# Reading a nanobody's interface with CbpM

The target is the chaperone modulatory protein CbpM from Rhodospirillales. Its site is mostly helical and mixes nonpolar side chains with glutamates and arginines.

Target sequence: MITIDLLVAQLSGLRRQDLDRWISNAWVRPDGNAGTYVFREIDVARVRLIQELRDEMRINEEALPVVLSLLDQLYDQRRRMRELSAALQRVAPDELRLNLARHLARQD

Starting nanobody (VHH) binder: QVQLVESGGGLVQAGGSLRLSCAASGFTILILRMGWYRQAPGKQRELVAAIPLNGNTKYADFVEGRFTISRGNAKNTVYLQMNSLSVEDTAVYYCATSALDLDGPYEKYWGQGTQVTVSS

Structure prediction before any mutation:
Amino acid sequence: MITIDLLVAQLSGLRRQDLDRWISNAWVRPDGNAGTYVFREIDVARVRLIQELRDEMRINEEALPVVLSLLDQLYDQRRRMRELSAALQRVAPDELRLNLARHLARQD
Amino acid sequence: QVQLVESGGGLVQAGGSLRLSCAASGFTILILRMGWYRQAPGKQRELVAAIPLNGNTKYADFVEGRFTISRGNAKNTVYLQMNSLSVEDTAVYYCATSALDLDGPYEKYWGQGTQVTVSS
Repeated sequence: MITIDLLVAQLSGLRRQDLDRWISNAWVRPDGNAGTYVFREIDVARVRLIQELRDEMRINEEALPVVLSLLDQLYDQRRRMRELSAALQRVAPDELRLNLARHLARQD
Repeated sequence: QVQLVESGGGLVQAGGSLRLSCAASGFTILILRMGWYRQAPGKQRELVAAIPLNGNTKYADFVEGRFTISRGNAKNTVYLQMNSLSVEDTAVYYCATSALDLDGPYEKYWGQGTQVTVSS
């Protein structure tokens, strides 16, 4: 875990004003309160993602919340699909699993 | 977990050409950037070329005009066309991908590297 000041010092091109705004918009959610924020590794990765979208992909600030929301929904959807697949592996009879796999392979 | 497989390296005469290929596999949410780095013996790994998803390619200064990075029809493949090679281009070339992976946070992933050797 690292403080906001250390994070700004470590990540090239990150300005404190931008990070404060991103926290205010809830695009990244560190632990703690204003003046005492602590960033876990997943929070740091989120900040890097936002930097990539804005600085390299040139996505403007108006679109960032839309992009981040869509990525979060896609991540959640794919995670739930993996969980469903895992549950089917544990509880479904072999014949049903084979039939489902065959059916899904034939769909376009 | 993203896995990267490079190919296309080898031995070539100065002035010759090589085409490097890299394919990413595994479940990713989004691949934002693919690119190539190189490392010569005793030197630090350095950027050669990168292609973000929006297609705005970037090249290191030493490349200017000689190499072309491109993305394949499948979004998980990247190529590096290297022309007019010189002995100074001899290095291990690494494919790299910045991706949001289902099993982890946004990270950069690396291949194992492919050797390019340019003889005079």

All structures and binding changes here are computational predictions, not experimental observations. Residues are numbered sequentially along each chain, not by an antibody scheme. Each mutant is made from, and compared with, the best design so far, called the working design.

## The three binding loops

In CDR3, binder Tyr106 lies against target Arg48, Leu49 and Glu52. What, is the predicted effect of Y106V on binding?

Negative. The mutant cannot be placed on the target with confidence, so its contacts are unknown. Valine is probably too short to cover the surface that the ring spans.

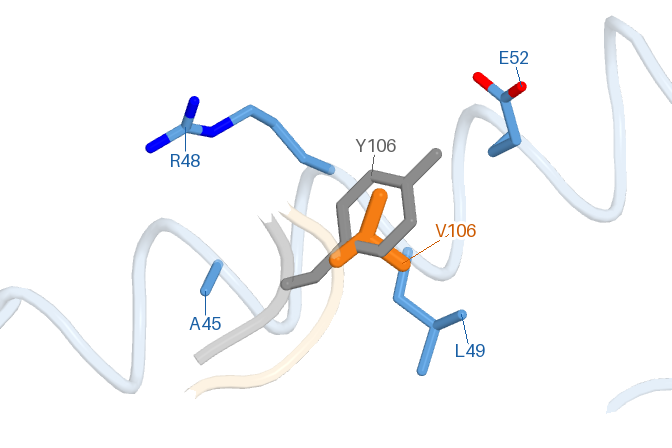
Y106V beside target Ala45, Arg48, Leu49 and Glu52, with the old side chain gray, the new one orange and target residues blue. Here and below, any dashes link polar atoms that lie close in one sampled model; the description keeps to bonds found in a majority of the models.

In CDR2, binder Asn54 rests on target Met57 and hydrogen-bonds to its backbone. Is N54R predicted to be better, worse or tied?

Worse. No reliable bound structure emerges, but the much longer arginine may be unable to reproduce that close hydrogen bond.

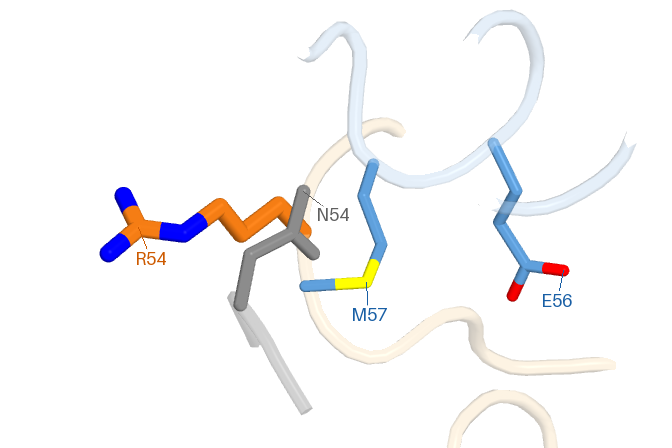
N54R beside target Glu56 and Met57.

Binder Phe27 in CDR1 grazes target Arg78 and Arg82, while binder Leu100 in CDR3 grazes target Leu71. Would F27R/L100D hurt the binder's grip?

Yes, it is expected to weaken binding, and the mutant's placement is uncertain. An arginine near other arginines could be costly, as could an aspartate near a leucine, but the two effects cannot be separated.

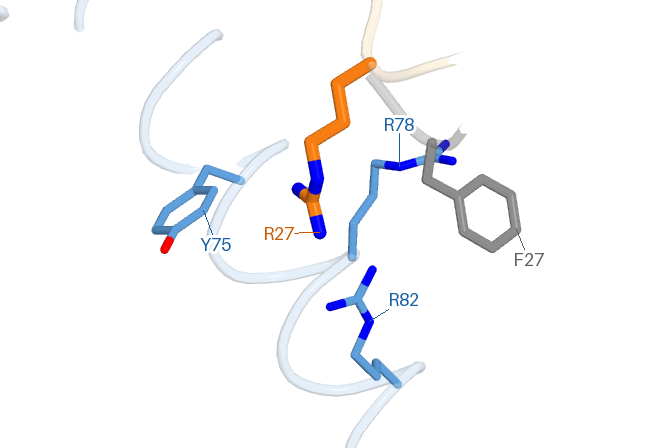
F27R near target Tyr75, Arg78 and Arg82, with the mutant superimposed on the earlier design's pose.

## Around target Glu52, Glu56 and Met57

Binder Pro52 in CDR2 only just reaches target Met57. What does P52F do to predicted binding?

It improves it, and this mutant becomes the working design. Phe52 lies across target Glu52, Glu56 and Met57, where the ring probably suits the methionine and the glutamates' carbon stems. Binder Leu100 now presses on target Leu71 and binder Tyr106 hydrogen-bonds to target Glu52, although binder Leu32 loses its packing against target Glu52 and Leu53.

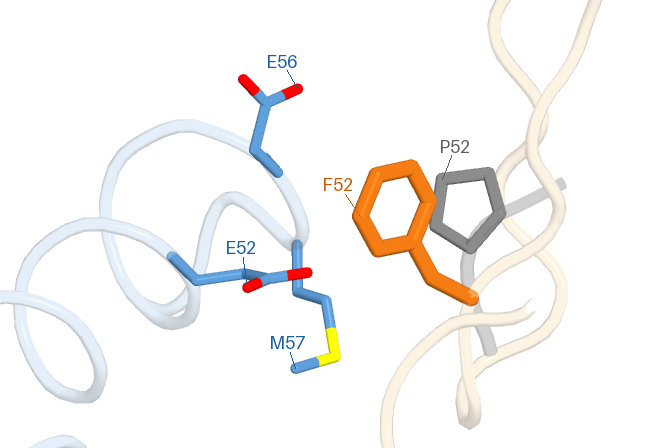
P52F beside target Glu52, Glu56 and Met57.

Binder Leu32 in CDR1 now brushes target Leu49 and Met57, next to the patch under binder Phe52. Does L32W/F52I come out better, worse or level?

Far worse, by prediction, with no dependable pose. Tryptophan may crowd the interface, isoleucine may cover less than the ring does, or both.

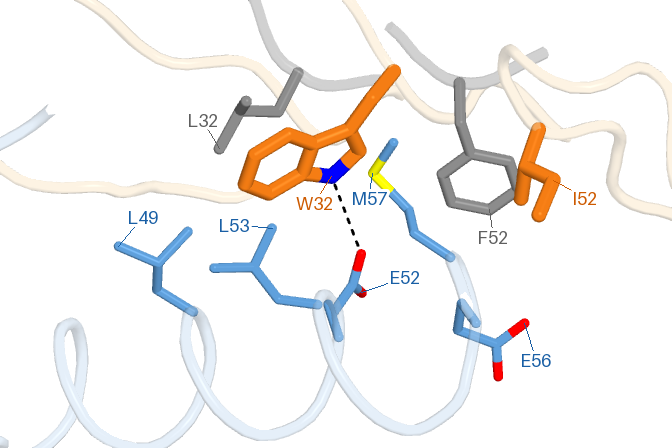
L32W/F52I among target Leu49, Glu52, Leu53, Glu56 and Met57.

Binder Ser98 in CDR3 makes marginal contact with target Glu52. Would S98Y loosen the binder's hold?

Yes, modelled binding weakens. There is no trustworthy structure to inspect, though this position may simply lack room for a ring.

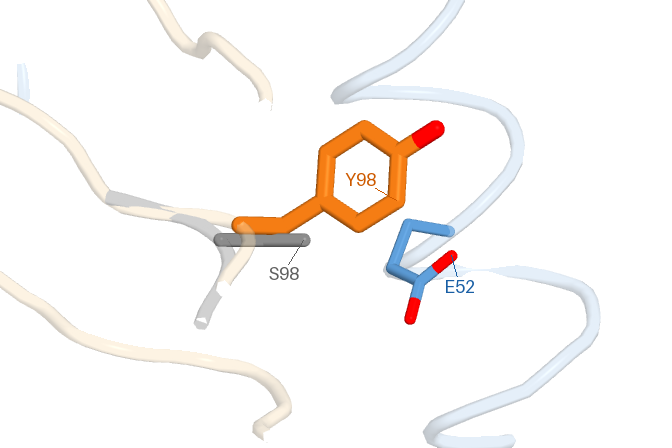
S98Y beside target Glu52.

Binder Arg33 in CDR1 lies along target Glu52 and forms a salt bridge with it, while binder Phe52 covers target Glu52, Glu56 and Met57. What is the expected effect of R33K/F52N?

Negative. Lys33 keeps the salt bridge but not the packing, and Asn52 touches target Met57 and hydrogen-bonds to the backbone of target Glu56. Among other shifts, binder Ile29 leaves target Leu74 and Tyr75. Poorer coverage of the glutamates may be the cost, but neither substitution can be singled out.

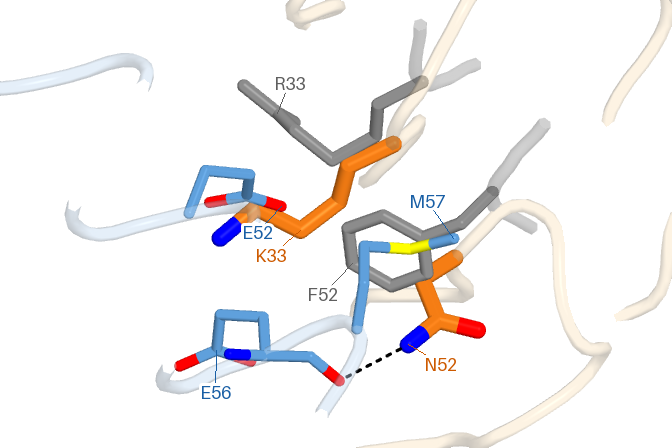
R33K/F52N beside target Glu52, Glu56 and Met57.

## Charged side chains across the site

Binder Asp103 in CDR3 forms a salt bridge with target Arg82. Is D103N better, worse or a tie?

Worse, as computed. Asn103 hardly reaches the arginine, and binder Leu102 loses its packing against target Tyr75 and Arg79. Asparagine is close to aspartate in shape, so the missing charge is the likely cause.

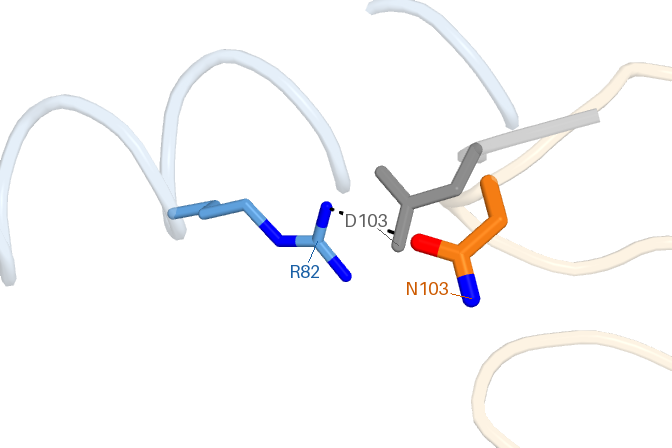
D103N beside target Arg82.

Binder Phe52 sits against target Met57 and the acidic Glu52 and Glu56. Would F52K hurt binding?

Yes, predicted binding falls. Lys52 lies against target Glu56 and forms a salt bridge with it, but binder Lys58 loses its own bridge to that residue, and binder Asn54 loses its hydrogen bond to target Met57. The mutant seems to give up the ring's packing merely to exchange one ion pair for another.

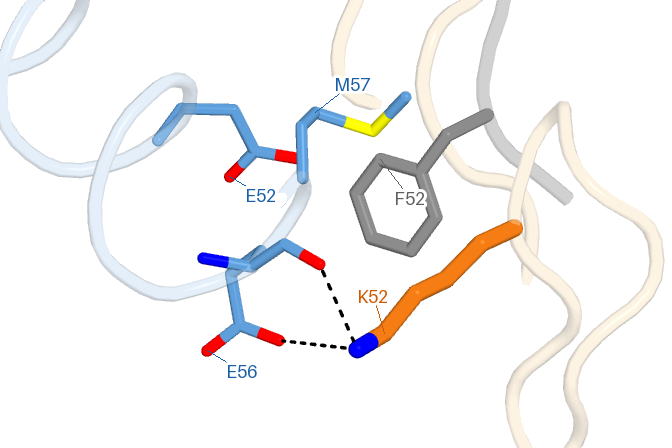
F52K beside target Glu52, Glu56 and Met57.

Binder Lys108 in CDR3 has no lasting contact with the target. How does K108E affect computed binding?

Very positively, and it joins P52F in the working design. Glu108 forms a salt bridge with target Arg48, plausibly turning repulsion into attraction. Binder Ser98 gains a hydrogen bond to target Glu52. Meanwhile, binder Asp103 loses its bridge to target Arg82, and the backbone of binder Thr28 loses a hydrogen bond to target Arg78.

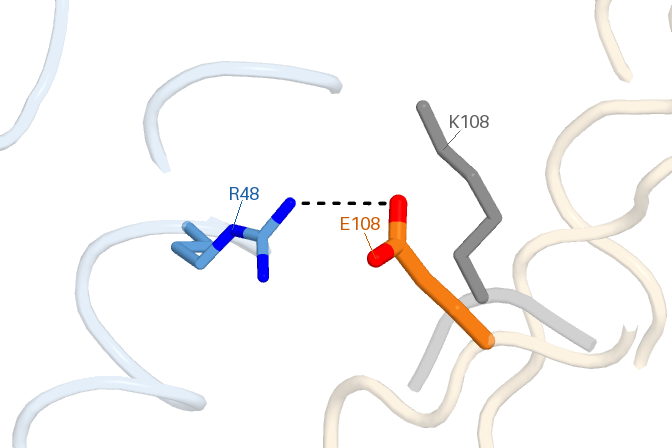
K108E beside target Arg48.

## The CDR1 and CDR2 flanks

Binder Thr28 in CDR1 now only skims target Arg78. Does T28G rate as better, worse or tied?

Far worse, in the prediction. Gly28 makes no stable contact, and binder Ile29 comes away from target Leu74, Tyr75 and Arg78. New contacts, including those of binder Phe27 and Asp103 with target Arg78, do not compensate. Threonine may support a loop shape that flexible glycine cannot hold.

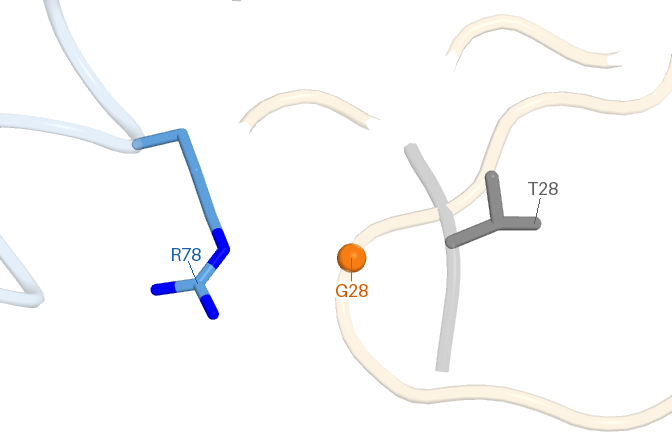
T28G beside target Arg78.

Binder Asn56 in CDR2 hydrogen-bonds to the backbone of target Glu56. Would N56I weaken the grip?

No, binding is predicted to hold about steady, and the working design is unchanged. Ile56 settles against target Met57 and Arg58, perhaps offsetting the lost hydrogen bond and some lost packing by binder Leu32 and Arg33.

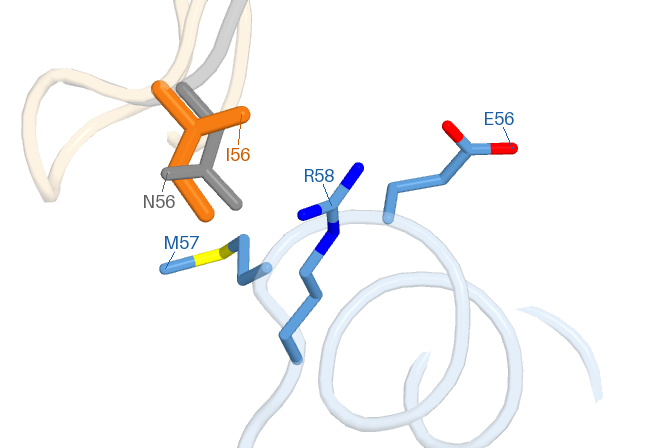
N56I beside target Glu56, Met57 and Arg58.

In CDR1, binder Phe27 lightly touches target Arg78, and binder Ile29 nestles against target Leu74, Tyr75 and Arg78. What is the modelled effect of F27W/I29W?

Negative. Trp27 finds no steady partner, while Trp29 keeps the isoleucine's partners and adds target Leu71. Binder Leu102 leaves target Arg78, and its backbone hydrogen bond moves from target Tyr75 to Arg82. Bulk from either substitution may disturb CDR3, but the contacts give no clear explanation.

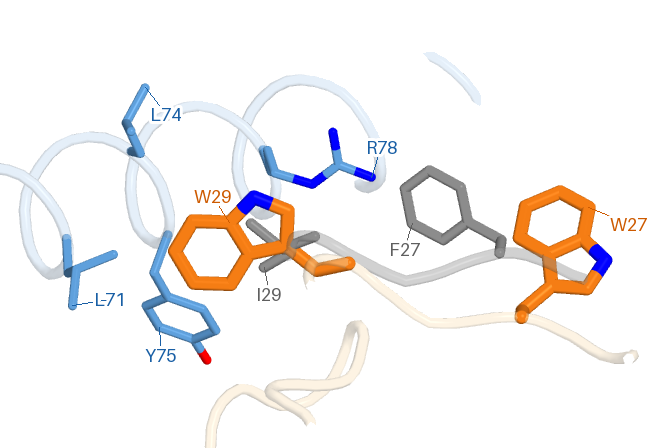
F27W/I29W near target Leu71, Leu74, Tyr75 and Arg78.

## Along the target's helices

Binder Pro105 in CDR3 rests on target Ile42, Ala45 and Arg46, and binder Asn56 still bonds to the backbone of target Glu56. Is N56I/P105Y better, worse or even?

Better, by prediction, and both substitutions enter the working design. Ile56 again meets target Met57 and Arg58, while Tyr105 leans on target Ile42. Binder Leu100 gains packing against target Leu49 and Tyr75, and the backbone of binder Leu102 switches from target Tyr75 to Arg82. Since N56I alone ties, P105Y probably supplies the gain, alone or together with it, perhaps by reseating CDR3.

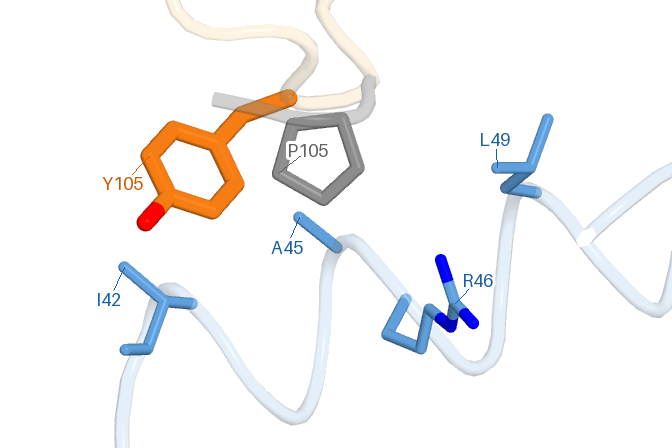
P105Y beside target Ile42, Ala45, Arg46 and Leu49.

Binder Leu102 in CDR3 now reaches target Arg82 through a backbone hydrogen bond. Would L102E harm binding?

No, computed binding stays about the same, and the substitution is not kept. Glu102 makes the same bond and adds no salt bridge, which suggests that the backbone matters more here than the side chain.

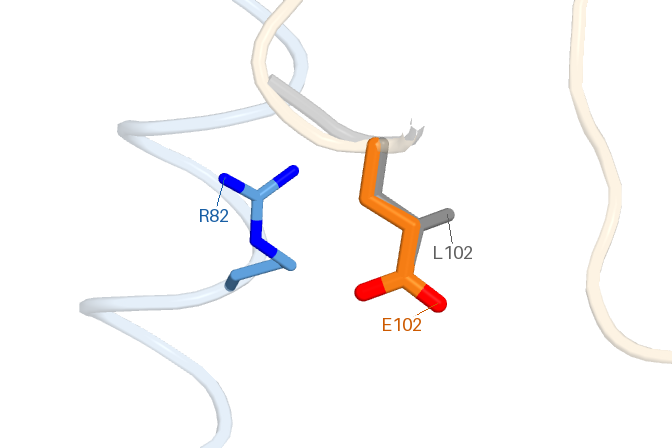
L102E beside target Arg82.

Binder Arg33 in CDR1 retains its salt bridge with target Glu52. What effect is R33Y predicted to have?

A strongly negative one. Tyr33 lies against the glutamate but cannot pair with its charge, which probably accounts for the loss.

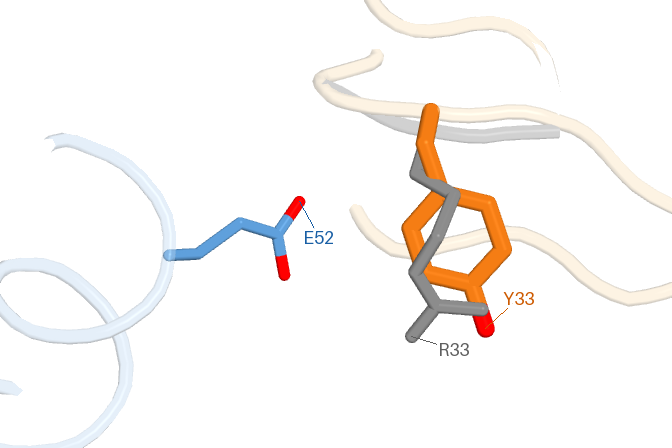
R33Y beside target Glu52.

## The whole interface

The best design overall carries P52F/N56I/P105Y/K108E. It is predicted to bind far better than the starting nanobody, and its interface is modelled with confidence.

Final sequence: QVQLVESGGGLVQAGGSLRLSCAASGFTILILRMGWYRQAPGKQRELVAAIFLNGITKYADFVEGRFTISRGNAKNTVYLQMNSLSVEDTAVYYCATSALDLDGYYEEYWGQGTQVTVSS

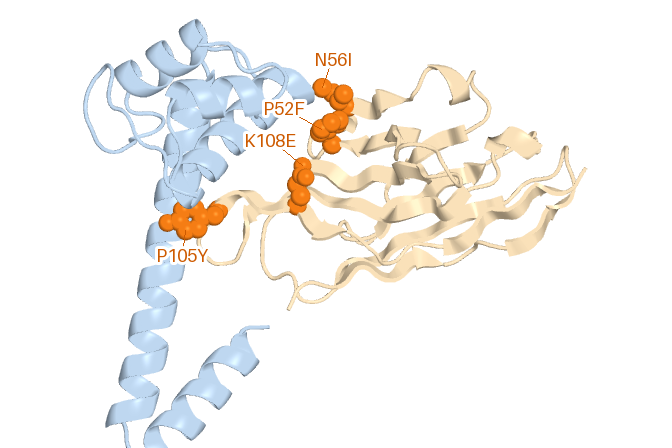
The final complex, with the target pale blue, the binder pale orange and side chains that differ from the start as orange spheres.

The predictions favor charges that complement the target's: binder Arg33 against target Glu52, and binder Glu108 against target Arg48. They also prefer aspartate to asparagine at binder position 103, near target Arg82, although that salt bridge comes and goes.

For packing, they favor aromatic rings at binder position 52, over target Glu52, Glu56 and Met57, and at 106, over target Ala45, Arg48, Leu49 and Glu52. Tyrosine at binder position 105 probably helps too, at least alongside Ile56. Binder Ile29 and Leu100 provide nonpolar contact around target Tyr75, though neither is tested alone. Compact polar side chains suit binder positions 28, 54 and 98, while 56 tolerates isoleucine and 102 tolerates glutamate.

In the binder, the predictions disfavor glycine at 28, tyrosine at 33 or 98, valine at 106, and long basic side chains at 52 or 54, even with the target's glutamates close by.